A minibinder against the DjlA N-terminal domain

The target was the co-chaperone DjlA N-terminal domain-containing protein from Betaproteobacteria.

Target sequence: MFQALKELLESIAPLHPTPSPAERARALQLAAAVLLVEVVRTKATLGEAERGVMESALRQQFALSDEELQALLDQATTTSRTAYDYQHFTSQLNEHFTQAEKIRLVEAMWQVAYADALPDENEMHTISKVAGLLHVTHGEYIGAKMRAKETSPH

Starting binder sequence: SEARYRRYQRMVDEAIREEEEQIAEMEAAGPGSEAAEERLAANREALMALQYARDLMNAADDPHERRRVITRVYYLLRYQLERLERLAQ

Folding the sequences together gives this model.
Amino acid sequence: MFQALKELLESIAPLHPTPSPAERARALQLAAAVLLVEVVRTKATLGEAERGVMESALRQQFALSDEELQALLDQATTTSRTAYDYQHFTSQLNEHFTQAEKIRLVEAMWQVAYADALPDENEMHTISKVAGLLHVTHGEYIGAKMRAKETSPH
Amino acid sequence: SEARYRRYQRMVDEAIREEEEQIAEMEAAGPGSEAAEERLAANREALMALQYARDLMNAADDPHERRRVITRVYYLLRYQLERLERLAQ
């Protein structure tokens, strides 16, 4: 029974047609990049090791030139400094990512957290919350964490 | 356009009330199957998204910000409806 929600969306839909493939790709790129940056949001600067891991993960998922990747990460860093908005970004990923892609993103978040040092409580909390919003199961989450830890320089 | 925005705000409030009633009915039915519990969790998540949408819309003051908020609300809530419909099948 979702009548009021259906009526609301039908009322808005003529103003917001389904995004084009190019628009969807940009939204997904930004959503993924923001979530990676959010792992280390409390740090004063984004370290070279963490940035390198983010770049590798984004290139594995998206076909990006070096210039596009730098612009994407700059945009994601700027966006992450605003009000907290996980649901906006996770809703876009949930709509368009497969379960495997969501698990890979959670693994990439752990790789970022392990990149320069062992993850702190803030980083672990952020990854756990995002994984829950992406509907990654507990077993999938633990597997992603362990794979990231096995490949970490620490 | 202001009248239209206020109409959307009222429709969000109505959707919140409908979800609250749905959740209350599902909780009153007591513990159910794994599928029923999954549907309840999805309804709770949809309620959180609706409350977030309401807060975004209530905070937006100028027409440019309001247009951006409506776009965000549309895609956020479209995902929630599609998920709820899939789980209801």
């Amino acid at each position: 029974m979702f009548q009021a929600l259906k009526e609301l969306l039908e009322s808005i839909a003529p103003l917001h047609p389904t995004p084009s493939p190019a628009e969807r790709a940009r939204a997904l790129q930004l959503a993924a990049a923001v979530l990676l940056v959010e792992v280390v949001r409390t740090k004063a600067t984004l370290g070279e090791a963490e940035r390198g891991v983010m770049e590798s993960a984004l290139r594995q998922q998206f076909a990006l030139s070096d210039e596009e990747l730098q612009a994407l990460l700059d945009q994601a860093t700027t966006t992450s400094r605003t009000a907290y908005d996980y649901q906006h970004f996770t809703s876009q990923l949930n709509e368009h990512f497969t379960q495997a892609e969501k698990i890979r993103l959670v693994e990439a978040m752990w790789q970022v957290a392990y990149a320069d040092a062992l993850p702190d409580e803030n980083e672990m909390h952020t990854i756990s919350k995002v994984a829950g919003l992406l509907h990654v199961t507990h077993g999938e989450y633990i597997g992603a964490k362990m794979r990231a830890k096995e490949t970490s320089p620490h | 356009s202001e009248a239209r925005y206020r109409r959307y705000q009222r429709m969000v409030d109505e959707a919140i009330r409908e979800e609250e009633e749905q959740i209350a009915e599902m909780e009153a039915a007591g513990p159910g199957s794994e599928a029923a519990e999954e549907r309840l969790a999805a309804n709770r998540e949809a309620l959180m998204a609706l409350q977030y949408a309401r807060d975004l819309m209530n905070a937006a003051d100028d027409p440019h910000e309001r247009r951006r908020v409506i776009t965000r609300v549309y895609y956020l809530l479209r995902y929630q409806l599609e998920r709820l419909e899939r789980l209801a099948q």

All structures and binding outcomes described here were computed, and none rests on an experimental measurement.

The first variant changed binder Glu19 to Ile, Tyr52 to Glu and Tyr75 to Arg, one in each of the three helices. The old residues had no assignable contacts, because the starting design could not be placed reliably on the target. The variant was predicted to bind more strongly than the start and became the template, the best design so far and the basis for further edits. Ile19 lay against target Phe2, Arg75 grazed target Pro19 and Gln92, and Glu52 sat near the like charge of target Asp85. A hydrophobic partner for Phe2 may have helped, but the three contributions could not be separated.

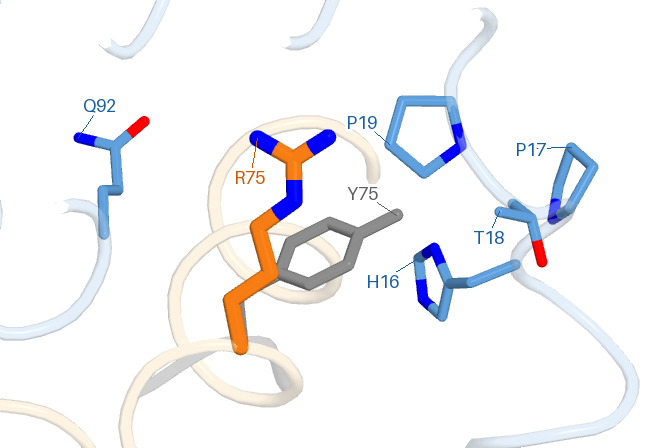
Tyr75 to Arg near target His16, Pro17, Thr18, Pro19 and Gln92, with the old side chain in gray, the new one in orange and the target's residues in blue. Only one of the repeated predictions is pictured each time, with dashes for its possible hydrogen bonds; the text goes by what most predictions agree on, which may be fewer bonds.

Next, binder Ile19 was changed to Gln and Asp62 to Ser. Ile19 had rested on target Phe2, while Asp62, in a loop, had no lasting contact. The modelled interaction was essentially unaffected, and the template was retained. Gln19 only brushed Phe2, Ser62 stayed clear of the target, and binder Arg72 gained a salt bridge to target Asp85. Either the Ile19 contact was worth little or the other changes offset its loss.

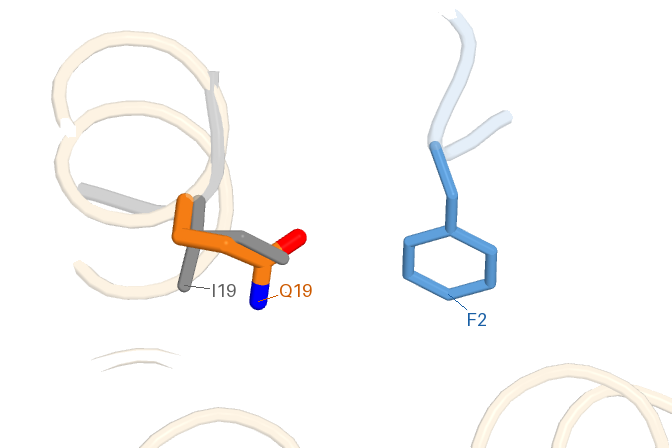
Ile19 to Gln beside target Phe2, with the old binder superimposed on the new pose.

Binder Glu85, in the third helix, formed a salt bridge with target Lys6 and was changed to Gln. The edit did not appreciably alter predicted affinity and was not kept. Gln85 made only glancing contact with Lys6. Surface ion pairs often yield little, since both charges are already well solvated by water, and this one seemed dispensable.

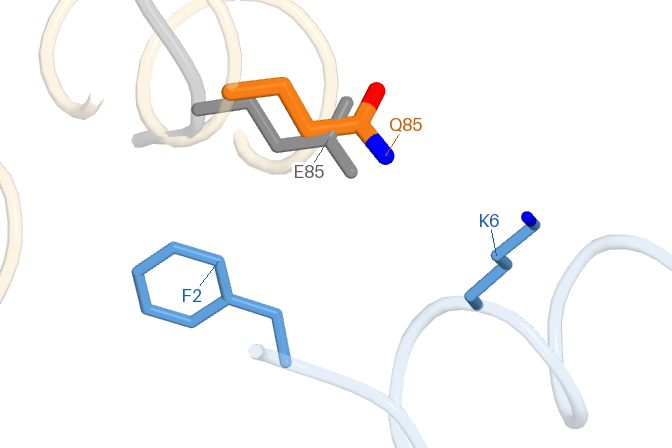
Glu85 to Gln, shown with target Phe2 and Lys6.

The following variant combined binder Glu14 to Gln, Glu45 to Phe and Glu85 to Pro. Glu14 had lightly touched target Ala4, Glu45 had skirted target Gln87, Leu133 and His135, and Glu85 had paired with target Lys6. Weaker binding than the template's was predicted, and the edits were dropped. The variant had no reliable pose from which to read contacts. Proline lacks the amide hydrogen needed within a helix, and phenylalanine might have crowded a partly polar site, but no single edit could be blamed.

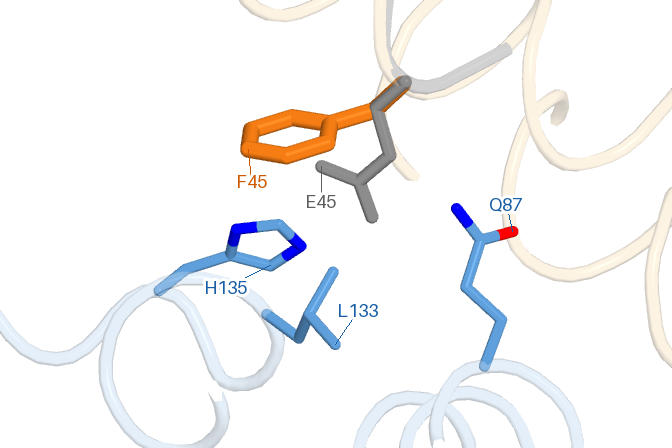
Glu45 to Phe near target Gln87, Leu133 and His135, with the variant superimposed on the earlier design's pose.

Binder Asn43, in the second helix and just within reach of target Phe2, was changed to His. The computed interaction stayed about the same, as did the template. His43 settled against Phe2, and so did binder Gln22. The added packing may have been too peripheral to matter.

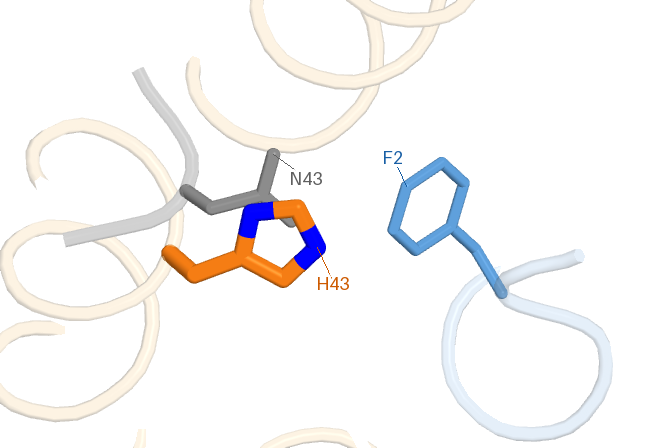
Asn43 to His beside target Phe2.

Binder Arg72, in the third helix, leaned on target His88 and hydrogen-bonded to it. It was changed to Thr. Incorporating this edit raised predicted affinity, and the variant became the template. Thr72 packed against target Gln87, binder Glu52 gained packing and a hydrogen bond with the same glutamine, and binder Arg68 took over the contact with His88. The shorter side chain probably let its neighbours fit this polar surface better, repaying the loss of its own hydrogen bond.

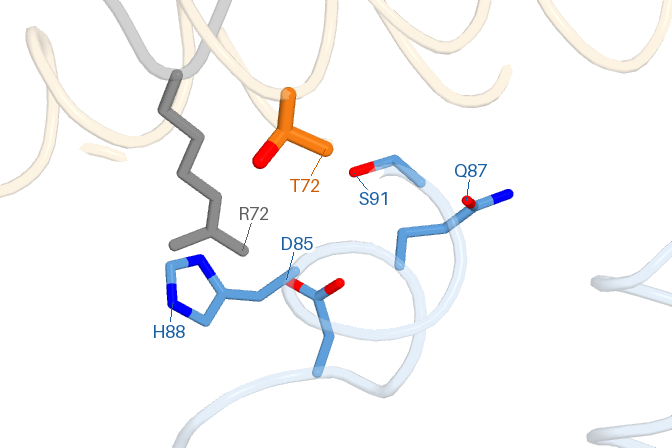
Arg72 to Thr among target Asp85, Gln87, His88 and Ser91.

One turn along the helix, binder Leu76 scarcely reached target Gln87 and was changed to Phe. This variant was expected to bind more strongly than the template and replaced it. Phe76 packed against Gln87, although binder Arg78 lost its packing on target Leu9. A glutamine offers methylene groups and a flat amide to a nonpolar neighbour, and the longer reach of phenylalanine presumably made use of them.

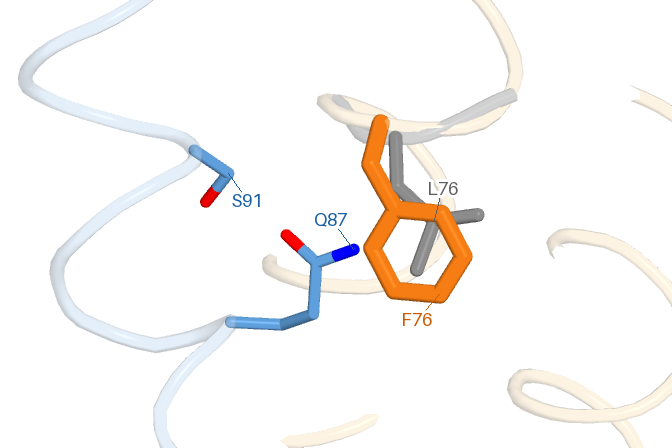
Leu76 to Phe, shown with target Gln87 and Ser91.

Binder Gln80, a further turn along and in marginal contact with target His135, was changed to Arg. The predicted interaction suffered badly, and the edit was discarded. Arg80 found no stable partner. Binder Glu45 lost a hydrogen bond to target His135, Leu56 came away from target Asp85, and Arg68 left target His88. On the other side of the site, binder Ile19 and Thr71 gained packing on target Phe2 and His16, respectively. The long, charged side chain may have shifted the binder away from the polar surface around His135.

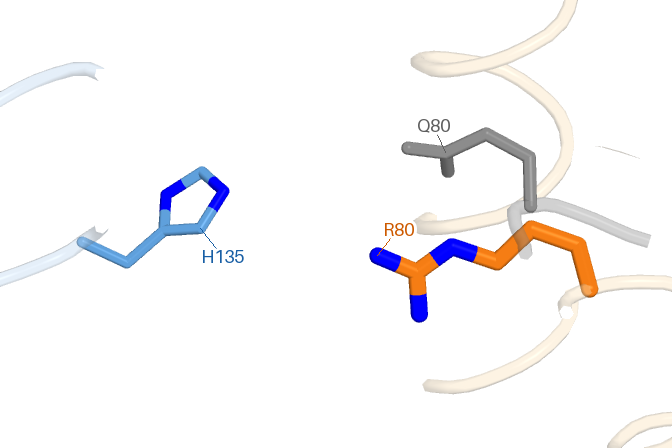
Gln80 to Arg near target His135.

Binder Glu85, still paired with target Lys6, was then changed to Lys. Reversing the charge left predicted affinity about level, and the template stood. Lys85 made no persistent contact with the target and could presumably turn toward solvent. As with glutamine at this position, the salt bridge was lost at no evident cost.

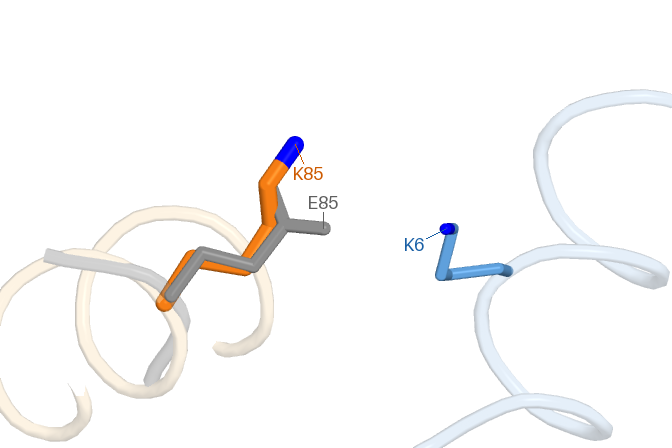
Glu85 to Lys near target Lys6.

Binder Leu81, in the third helix, nestled among target Phe2, Leu5, Lys6 and Leu9 and was changed to Glu. The variant was predicted to bind far more weakly than the template and was set aside. Glu81 kept contact with Leu5 and Leu9 alone. Binder Tyr8 lost target Leu15, Glu52 lost its hydrogen bond to target Gln87, and Arg68 lost its packing on target Tyr84. New contacts from binder Asn43, Thr71 and Tyr79 did not compensate. Stripping water from a carboxylate to place it against leucines is costly, and the resulting mismatch probably disturbed the whole interface.

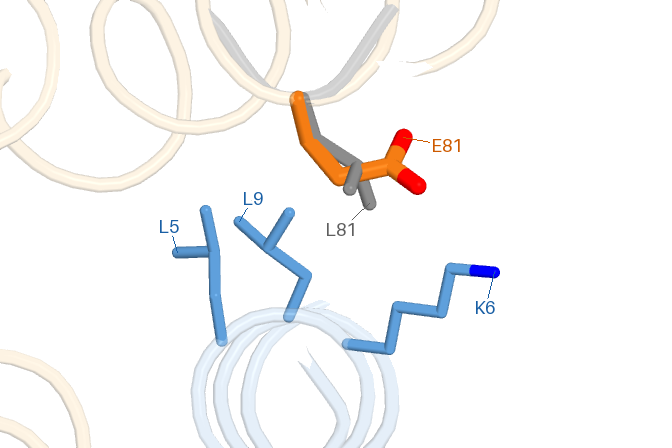
Leu81 to Glu against target Leu5, Lys6 and Leu9, with the old binder superimposed on the new pose.

Binder Phe76, which lay against target Gln87, was changed to Met. The modelled interaction benefited, and this variant became the template. Met76 preserved the Gln87 contact, while binder Arg78 regained target Leu9 and binder Ile19 packed on target Phe2. Taken together, the residues tried here suggested that leucine fell short, phenylalanine reached but was rigid, and methionine reached with enough flexibility to let the rest of the binder settle.

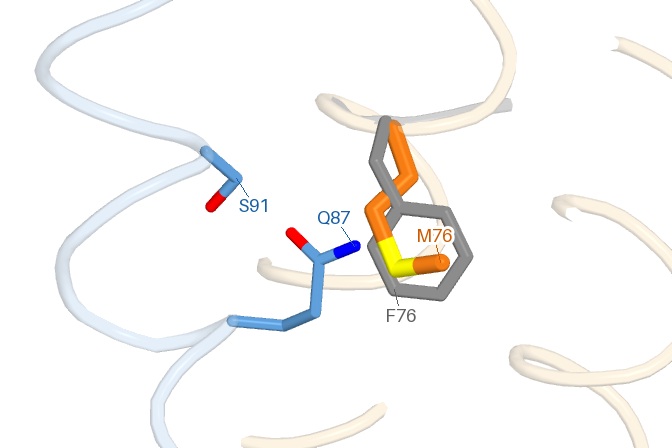
Phe76 to Met, shown with target Gln87 and Ser91.

Binder Thr71, also in the third helix, only grazed target His16 and was changed to Met. The edit boosted predicted affinity and was carried forward. Met71 packed on target Leu15 and His16, where a helix gives way to a loop, and binder Ile70 came against target Ile12. Binder Arg75 exchanged its packing on His16 and its salt bridge with target Glu95 for a hydrogen bond to target Ser91. The longer nonpolar side chain probably covered surface that threonine could not reach.

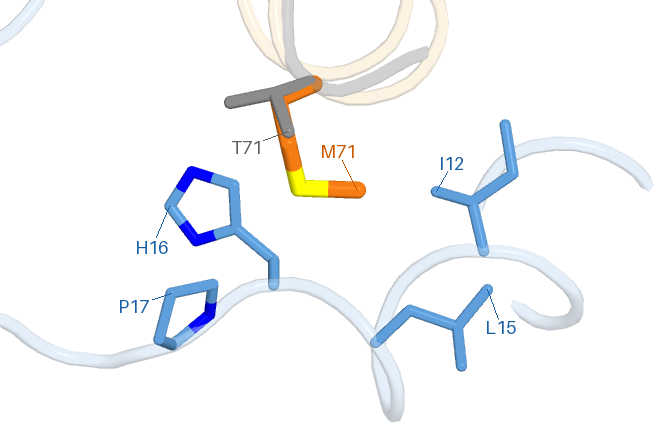
Thr71 to Met among target Ile12, Leu15, His16 and Pro17.

The edit of binder Asn43 to His was repeated on this template, where the asparagine still only brushed target Phe2. Predicted binding was on par with the template's, and the edit was not adopted. Binder His43 and Gln22 again packed on Phe2, reinforcing the inference that extra contact from this side added little.

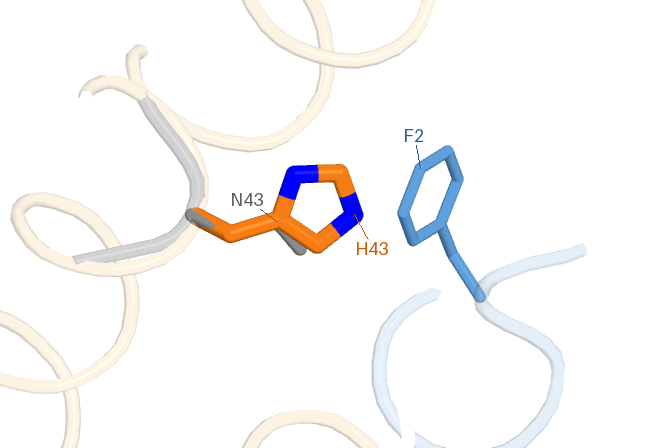
Asn43 to His in the later template, beside target Phe2.

Binder Tyr8, in the first helix, lay across target Leu8, Ser11, Ile12 and Leu15 and was changed to Phe. The computed interaction was largely unaffected, so the tyrosine stayed. Phe8 kept these contacts apart from Leu8, and binder Arg4 gained packing on target Leu15. The ring apparently did the work here, with little need for the hydroxyl.

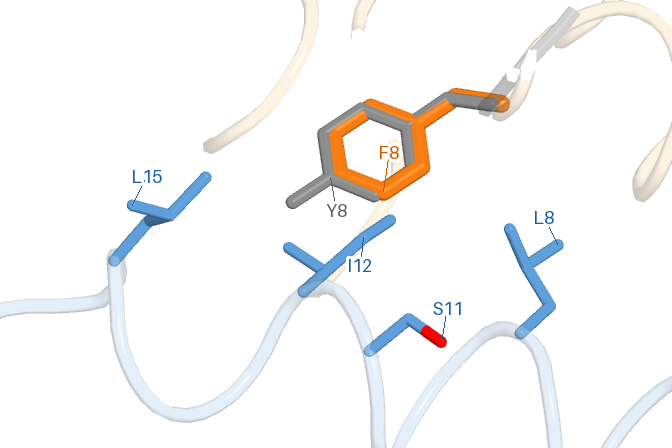
Tyr8 to Phe against target Leu8, Ser11, Ile12 and Leu15.

Binder Ala15, further along the first helix, sat against target Ala4 and Leu5 and was changed to Glu. This edit reduced predicted affinity and was not retained. Glu15 packed on Leu5 and hydrogen-bonded to its backbone, but binder Glu18 lost its packing on target Phe2 and Gln3 and its hydrogen bond to the Gln3 backbone. A larger, charged residue on this nonpolar patch probably displaced its neighbour from the start of the target helix.

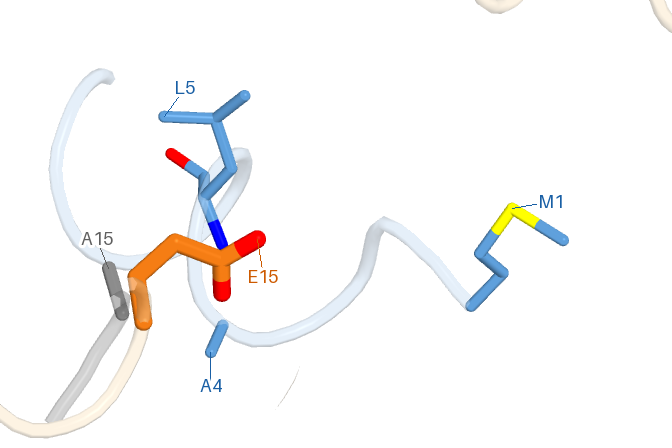
Ala15 to Glu near target Met1, Ala4 and Leu5.

Another variant changed binder Ala15 to Val and Ile70 to Thr. The alanine had touched target Ala4 and Leu5, and the isoleucine target Ile12. The variant was predicted to bind more strongly than the template and took its place. Val15 extended the packing to target Leu8, and Thr70 stayed against Ile12. Binder Arg4 gained contact with target Leu15, while binder Glu18 gave up packing on target Gln3 but kept its backbone hydrogen bond. Valine plausibly filled the nonpolar patch without glutamate's charge, although neither edit was tested alone.

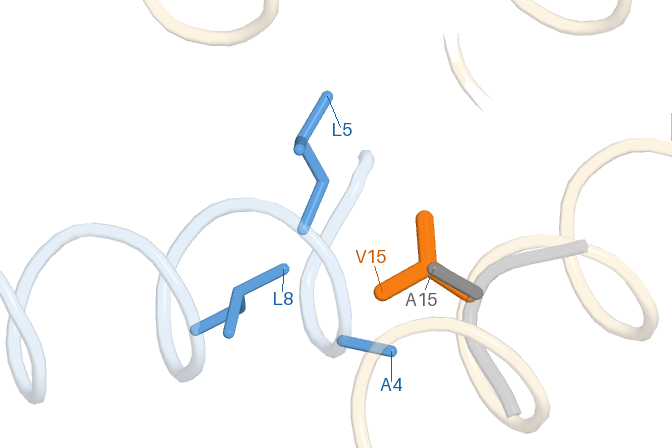
Ala15 to Val against target Ala4, Leu5 and Leu8.

That variant was the best overall, with a confidently modelled interface and far stronger predicted binding than the start. It differed from the starting binder at Val15, Ile19, Glu52, Thr70, Met71, Thr72, Arg75 and Met76.

Final binder sequence: SEARYRRYQRMVDEVIREIEEQIAEMEAAGPGSEAAEERLAANREALMALQEARDLMNAADDPHERRRVTMTVYRMLRYQLERLERLAQ

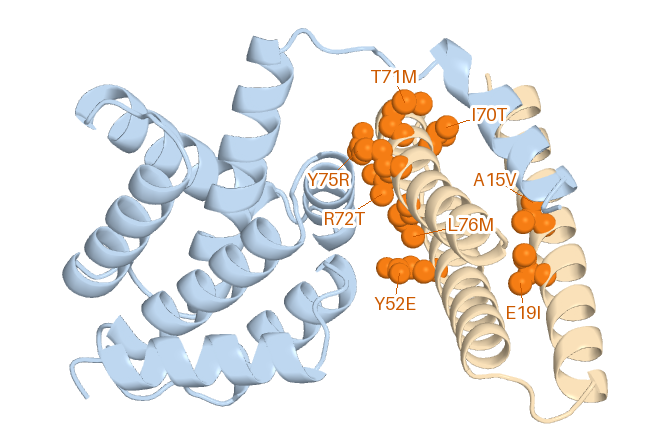
The final complex, with the target in pale blue, the binder in pale orange and the side chains that differ from the start as orange spheres.

The predictions favored nonpolar cover for the target's N-terminal stretch from Phe2 to His16. On the binder, this meant leucine at 81, a small hydrophobic residue at 15, an aromatic ring at 8 and methionine at 71, with Glu18 hydrogen-bonding to the backbone of target Gln3 and Ala4. At the more polar surface around target Gln87, they favored a short residue at binder position 72 and a long, flexible nonpolar one at 76. That arrangement accommodated hydrogen bonds from binder Glu52 to target Gln87, Arg75 to target Ser91 and Glu45 to target His135.

The predictions disfavored glutamate at binder positions 15 and 81, arginine at 80, and the combination of Gln14, Phe45 and Pro85. They were largely indifferent to histidine at 43, the hydroxyl at 8 and the charge at 85. An added contact tended to help when it also left the rest of the interface well seated.